The target is an integron-associated effector binding protein domain-containing protein from Bacillota, or possibly one domain of it: MINAHNIRFVQIPAMTVASIQCISTSPERDSLKAVIDFMGDIKLDNKISLIRHFGYVPQFDKCGNADIDIFERLIAIPENIEISEPFVKKIFPGGLYAACTVPIGFFDRVSKLKDIICAMPNYELVDNGQFDVIEEYLNPWNFSSYCIKQFFTDTQIDILVKVRKLYYII

The starting design is a 74-residue minibinder: SDEEKYQKAKQLIRDFAQTVKDNPGLSEEEVDRMRVAVMFALIDLIEAAPDQEIKNKIERLFFKLIREGPKVQV

Predicted structure:
């Protein structure tokens, strides 16, 4: 259950990310497979054991094709690491986020989180950018390959909604 | 058949969404249990389907349910 007592306010730093955007009939699956392979490669080549992983749904015009959707995943990397297709190097700007941890399968609870934030006098939603609503995959997982059952059973996420703190005028 | 598995997956989701819509007195905990049961049933259908195209179609339904919850339309 999401309520005001289990919401955290976190400052997420700006970071360099490897980004993959998939447009397909199952973009969450396709992007996750690519990320698992990428994480395996980058950990082996660079001896990195901890990698932050974010996801979100970019704006996308289906052009009448109801069978396709879009999903984008962001993997935090050191600035100097060389990456290759299908990944693209970007800057995630960070910011102040309201965070609530949910089991995988409950992403729709972002609307309840937003409603709670809108009822708070000292915060307001930021609603003017591409990273206003994102999720972070909290369990670093050492999957050797994609497995939807393992993904569903083993994944915790933060729902992250970008906010601005409000101060009373004196 | 594989198409039959896809139609079964769609029906599982429709039945869940309709049950929640028809029963506003269900607790959040009861709805959560039903959602989880549907998600495991979809996983079973995905794993049982031999055709990758049908697996992908059912996976799309699975992720749509994850995103939209009981308001999902398929």
């Amino acid at each position: 259950m999401i309520n005001a007592h289990n919401i955290r306010f976190v400052q997420i730093p700006a970071m360099t990310v490897a980004s993959i955007q998939c447009i397909s009939t199952s973009p969450e699956r396709d992007s996750l497979k690519a990320v698992i392979d990428f994480m395996g490669d980058i950990k082996l080549d660079n001896k990195i054991s901890l990698i932050r992983h974010f996801g979100y749904v970019p704006q996308f015009d289906k052009c009448g094709n109801a069978d396709i959707d879009i999903f984008e995943r962001l993997i935090a990397i050191p600035e100097n690491i060389e990456i290759s297709e299908p990944f693209v190097k970007k800057i995630f700007p960070g910011g102040l986020y309201a965070a609530c941890t949910v089991p995988i399968g409950f992403f729709d609870r972002v609307s309840k989180l937003k409603d709670i934030i809108c009822a708070m006098p000292n915060y307001e939603l930021v609603d003017n950018g591409q990273f206003d609503v994102i999720e972070e995959y909290l369990n670093p997982w050492n999957f050797s390959s994609y497995c939807i059952k393992q993904f569903f059973t083993d994944t915790q996420i933060d729902i992250l909604v970008k906010v601005r703190k409000l101060y009373y005028i004196i | 058949s594989d198409e039959e598995k896809y139609q079964k997956a769609k029906q599982l989701i429709r039945d869940f969404a309709q049950t929640v819509k028809d029963n506003p007195g269900l607790s959040e905990e009861e709805v959560d249990r039903m959602r989880v049961a549907v998600m495991f049933a979809l996983i079973d259908l995905i794993e049982a389907a031999p055709d990758q195209e049908i697996k992908n179609k059912i996976e799309r339904l699975f992720f749509k349910l994850i995103r939209e919850g009981p308001k999902v339309q398929v």

Helices 2 and 3 of the binder cover a hydrophobic surface formed by target Phe106, Phe107, Ile148, Phe151 and Phe152. Charged target residues, including Glu28, Arg29, Asp108, Arg109 and Glu135, border it. All structures and effects on binding described here come from computation, and none has been measured. Each mutant is built from and compared with the reference, the best design up to that point.

Phe62Asp with Arg67Glu is computed to be strongly unfavorable. In the reference, binder Phe62 rests on target Ile148 and Phe152, while binder Arg67 forms salt bridges with target Glu28 and Glu135. The mutant cannot be placed reliably, probably because one new carboxylate would face nonpolar side chains and the other would face acids.

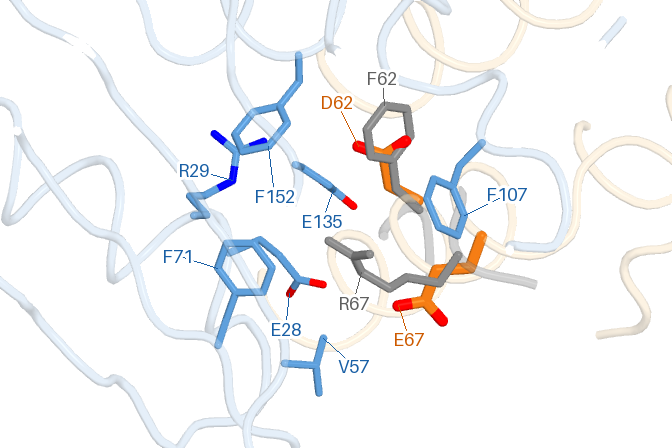
Arg67Glu and Phe62Asp near target Glu28, Glu135 and Phe152, with old side chains in gray, new ones in orange and target residues in blue. Each close-up shows one of several predicted models, with close polar atoms joined by dashes; only those that persist from model to model count as bonds in the text.

With Arg35Phe, Met39Ala, Asn56Glu and Gly69Arg, predicted affinity rises sharply. Binder position 35 gives up a salt bridge to target Asp108 and lays a ring against target Gly105, Phe106 and Phe152, the last of which the small Ala39 still touches. Binder Glu56 pairs with target Arg29, and binder Arg69 takes over the hydrogen bond from position 35 to the backbone of target Gly105. No mutation can be credited alone, and all four enter the reference.

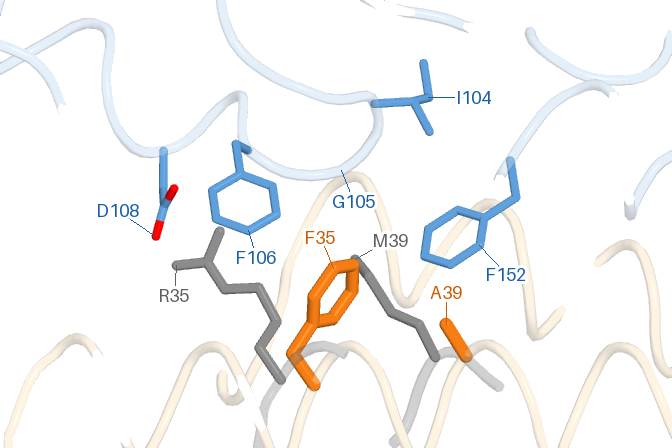
Arg35Phe and Met39Ala beside target Gly105, Phe106, Asp108 and Phe152.

Ala39Phe and Phe62Tyr together are predicted to be very harmful. Both positions keep their partners, but binder Phe35 loses target Phe152 and binder Ile43 loses target Ile148. The added bulk may crowd neighboring side chains off the hydrophobic surface.

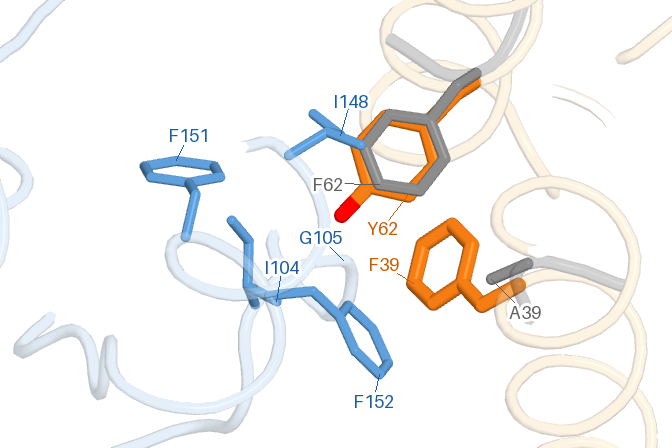
Phe62Tyr and Ala39Phe with target Ile148, Phe151 and Phe152.

For Phe40Leu, Glu47Arg, Arg60Tyr and Phe62Met, the predicted effect is strongly negative. Binder Leu40 no longer reaches target Thr153, Arg47 brings a like charge near target Lys149, and Tyr60 forfeits a hydrogen bond to target Thr25. The salt bridge from binder Glu56 to target Arg29 also disappears, so the cost may be shared.

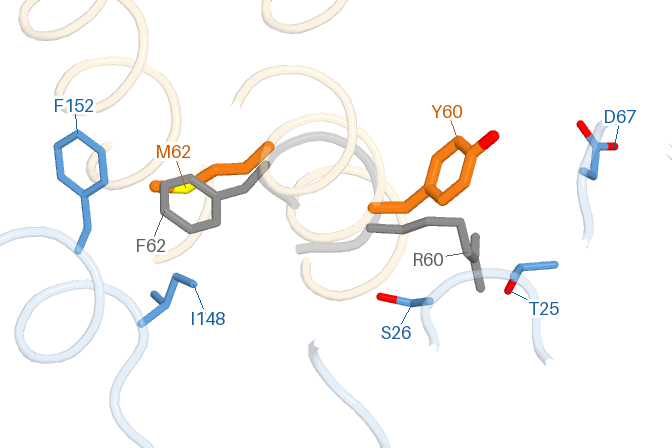
Arg60Tyr and Phe62Met with target Thr25, Ser26, Ile148 and Phe152.

When Glu59Arg is combined with Phe62Leu, predicted affinity falls steeply. Binder position 59, formerly paired with target Arg29, now confronts it with a positive charge, and binder Leu62 keeps target Ile148 but loses Phe152. Repulsion and thinner packing are both plausible causes.

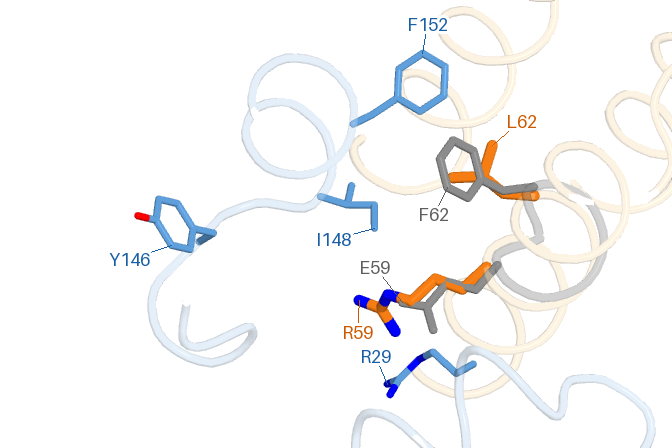
Glu59Arg and Phe62Leu near target Arg29, Tyr146, Ile148 and Phe152.

Glu28His with Glu47Leu is computed to be favorable. Binder position 28 loses its salt bridges to target Arg109 and Lys112 and keeps no lasting contact, while binder Leu47 only grazes target Ile148. Elsewhere, binder Phe62 gains target Phe151 and binder Glu59 loses target Tyr146. These contacts do not readily explain the gain. Both mutations are carried into the reference.

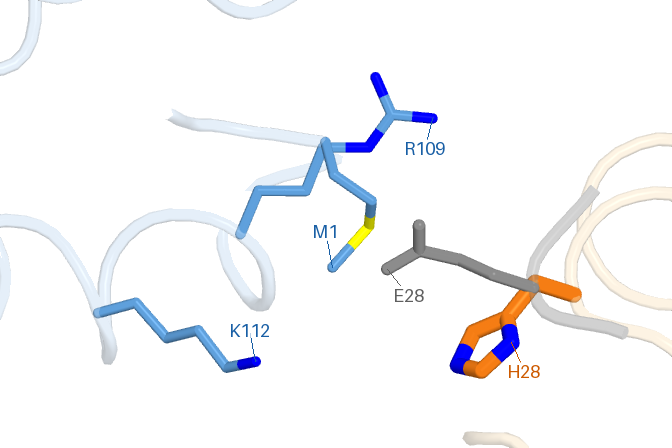
Binder Glu28His with target Met1, Arg109 and Lys112.

Ala39Leu and Ile46Phe have a large negative predicted effect. The new side chains still meet target Phe152 and Ile148, respectively, but binder Phe35 again parts from target Phe152. Since this also happens with Ala39Phe, a small residue at binder position 39 may be what leaves room for the ring.

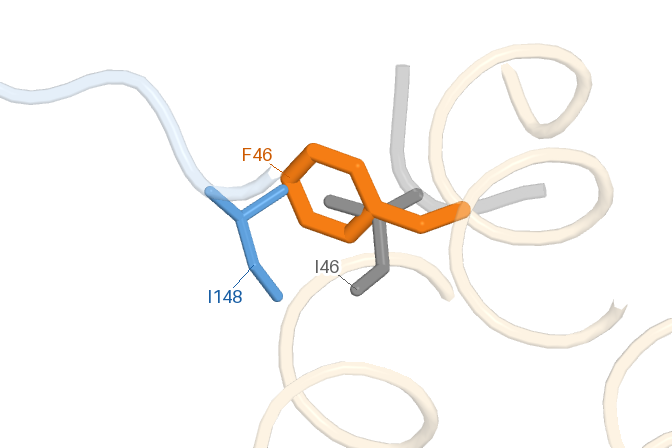
Ile46Phe beside target Ile148.

The mutant carrying Asp32Gly, Glu56Asp, Arg60Tyr and Ile66Val is computed to be highly unfavorable. In the reference, binder Asp32, Glu56 and Arg60 pair with target Arg109, Arg29 and Asp30, respectively, and binder Ile66 touches target Ile104. No dependable bound arrangement emerges. Weaker charge pairing may contribute, as may a glycine that loosens helix 2.

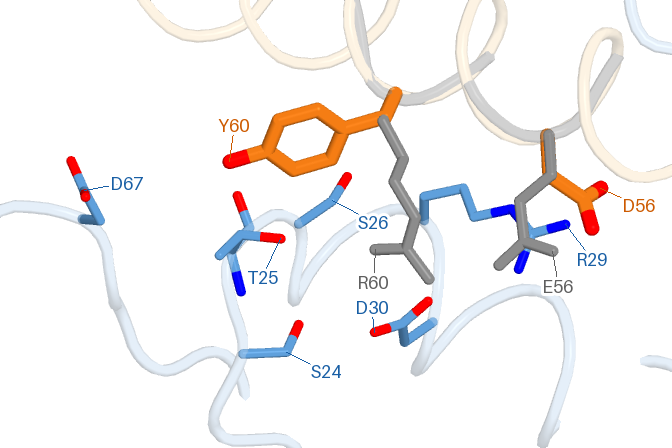
Arg60Tyr and Glu56Asp, overlaid on the reference pose, near target Ser26, Arg29 and Asp30.

With Phe35His, Val36Phe, Arg60Glu and Arg69His, predicted affinity falls markedly. Binder His35 retains target Gly105 but loses Phe106 and Phe152, and binder Glu60 trades the salt bridge to target Asp30 for a hydrogen bond to target Thr25. New packing of binder Phe36 against target Pro103 and Phe152 apparently does not compensate.

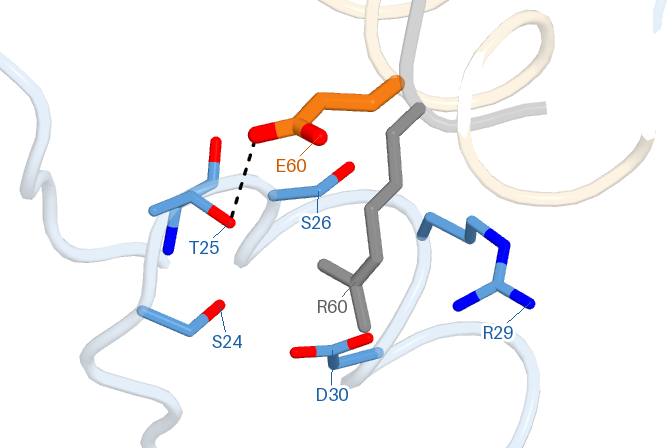
Arg60Glu among target Thr25, Ser26, Arg29 and Asp30.

Phe35Ile plus Arg69His is predicted to be severely harmful. The position of this mutant on the target is uncertain. Because binder Arg69 only brushes the target in the reference, losing the flat ring that covers target Gly105, Phe106 and Phe152 is the likelier cause, although it is not tested alone.

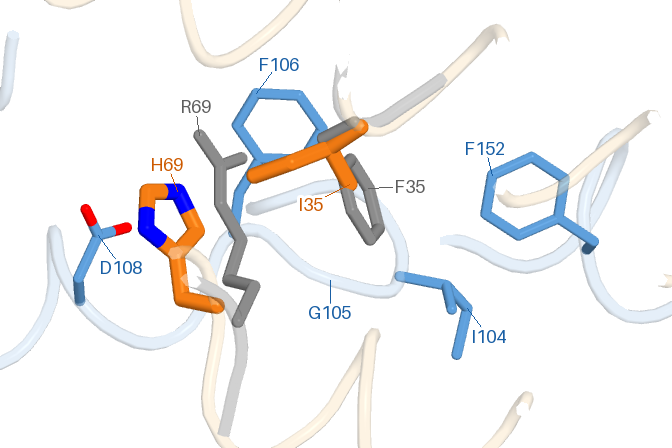
Phe35Ile and Arg69His, superimposed on the reference pose, with target Gly105, Phe106, Asp108 and Phe152.

For Leu47Met and Arg67Met, the predicted effect is negative. Binder position 47 has little contact to lose. Binder Met67 still lies against target Glu28 and exchanges target Phe107 for Ile104, but it cannot form the salt bridges to target Glu28 and Glu135. This suggests that the charge of the arginine matters as well as its length.

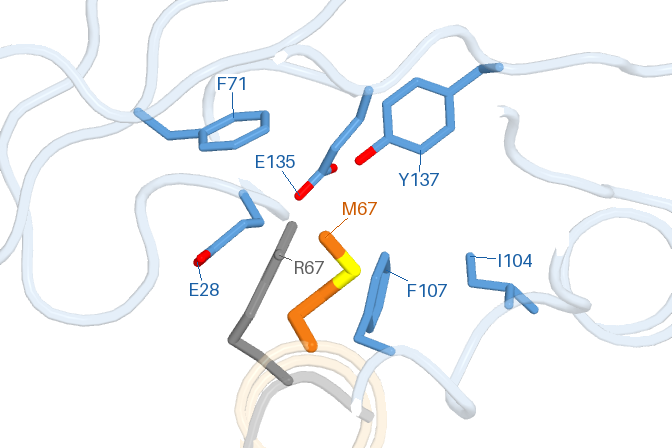
Arg67Met with target Glu28, Ile104, Phe107 and Glu135.

Phe62Leu, Phe63Met, Ile66Ala and Arg69Ile are together computed to be very unfavorable. In the reference, binder Phe62 covers target Ile148, Phe151 and Phe152, and binder Phe63 lies against target Glu28, Arg29, Leu32 and Phe151. Removing both rings and shortening binder Ile66 presumably strips helix 3 of much of its packing, and the mutant yields no trustworthy complex.

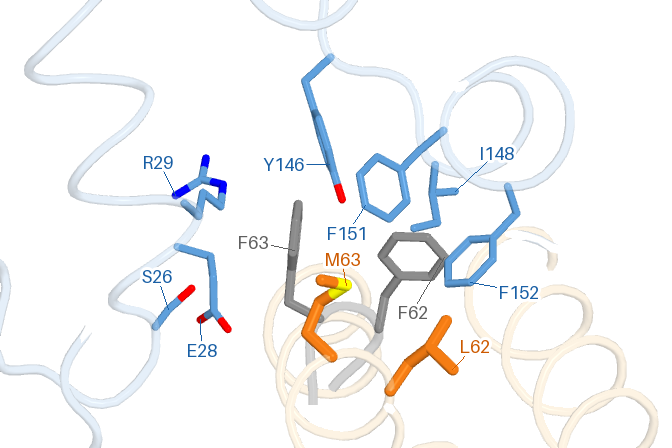
Phe63Met and Phe62Leu near target Glu28, Arg29, Ile148, Phe151 and Phe152.

When Phe62Tyr accompanies Arg67Ile, predicted affinity falls a long way. The binding mode is unresolved, but isoleucine cannot pair with target Glu28 and Glu135 as arginine does. The tyrosine hydroxyl may also be poorly accommodated among the nonpolar target residues around binder position 62.

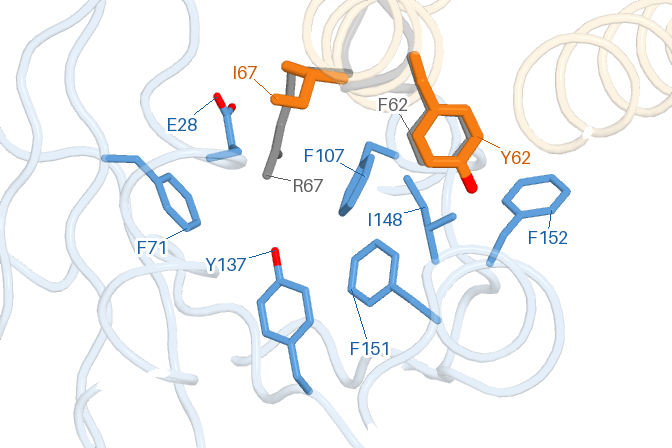
Arg67Ile and Phe62Tyr, placed on the reference pose, with target Glu28, Phe107, Ile148 and Phe152.

Phe35Trp with Glu56Ile is predicted to be highly harmful. Binder Trp35 keeps target Gly105 and Phe152 but loses Phe106, so the larger ring seems to fit less well. Binder Ile56 still touches target Arg29 but offers it no countercharge.

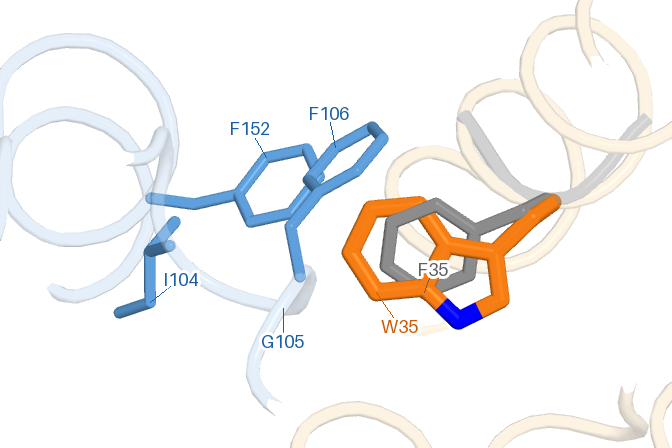
Phe35Trp beside target Gly105, Phe106 and Phe152.

Asp32Glu, Glu56Met, Glu59Asp and Arg60Gln have a strongly negative predicted effect. All four binder positions form salt bridges in the reference, to target Arg109, Arg29 or Asp30. The mutant has no reliable placement, perhaps because positions 56 and 60 lose their charge while the acids at 32 and 59 change their reach.

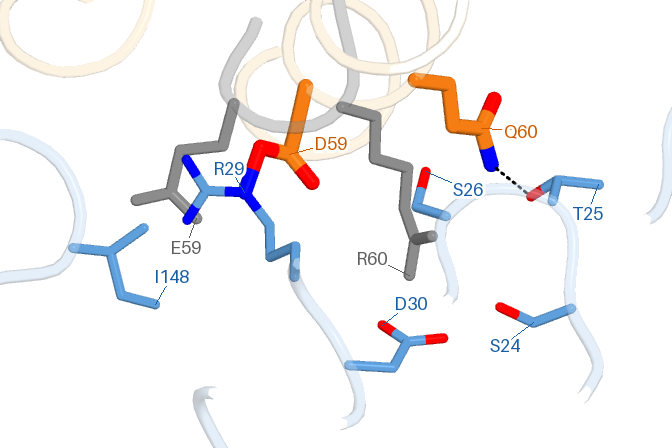
Arg60Gln and Glu59Asp, overlaid on the reference pose, near target Ser26, Arg29 and Asp30.

The best design overall carries Glu28His, Arg35Phe, Met39Ala, Glu47Leu, Asn56Glu and Gly69Arg. Its interface is modelled with confidence, and it is predicted to be far better than the starting design.

Its sequence is: SDEEKYQKAKQLIRDFAQTVKDNPGLSHEEVDRMFVAVAFALIDLILAAPDQEIKEKIERLFFKLIRERPKVQV

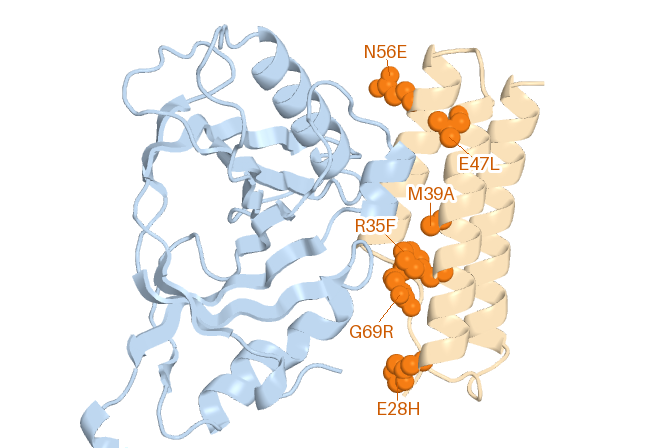
The whole final complex, with the target in pale blue, the binder in pale orange and side chains that differ from the start as orange spheres.

Against this target, the predictions favor an aromatic center surrounded by complementary charges. Phenylalanines at binder positions 35, 40, 62 and 63 cover the surface around target Phe106, Ile148, Phe151 and Phe152, supported by isoleucines at 43, 46 and 66 and a small residue at 39. At the edges, the favored binder has Arg67 facing target Glu28 and Glu135, glutamates at 56 and 59 facing target Arg29, Asp32 facing target Arg109, and Arg60 near target Asp30. The predictions disfavor replacing the phenylalanines, even with other aromatics, enlarging binder position 39, and neutralizing or reversing these paired charges. Since every mutant combines several mutations, each preference for a single position remains an inference.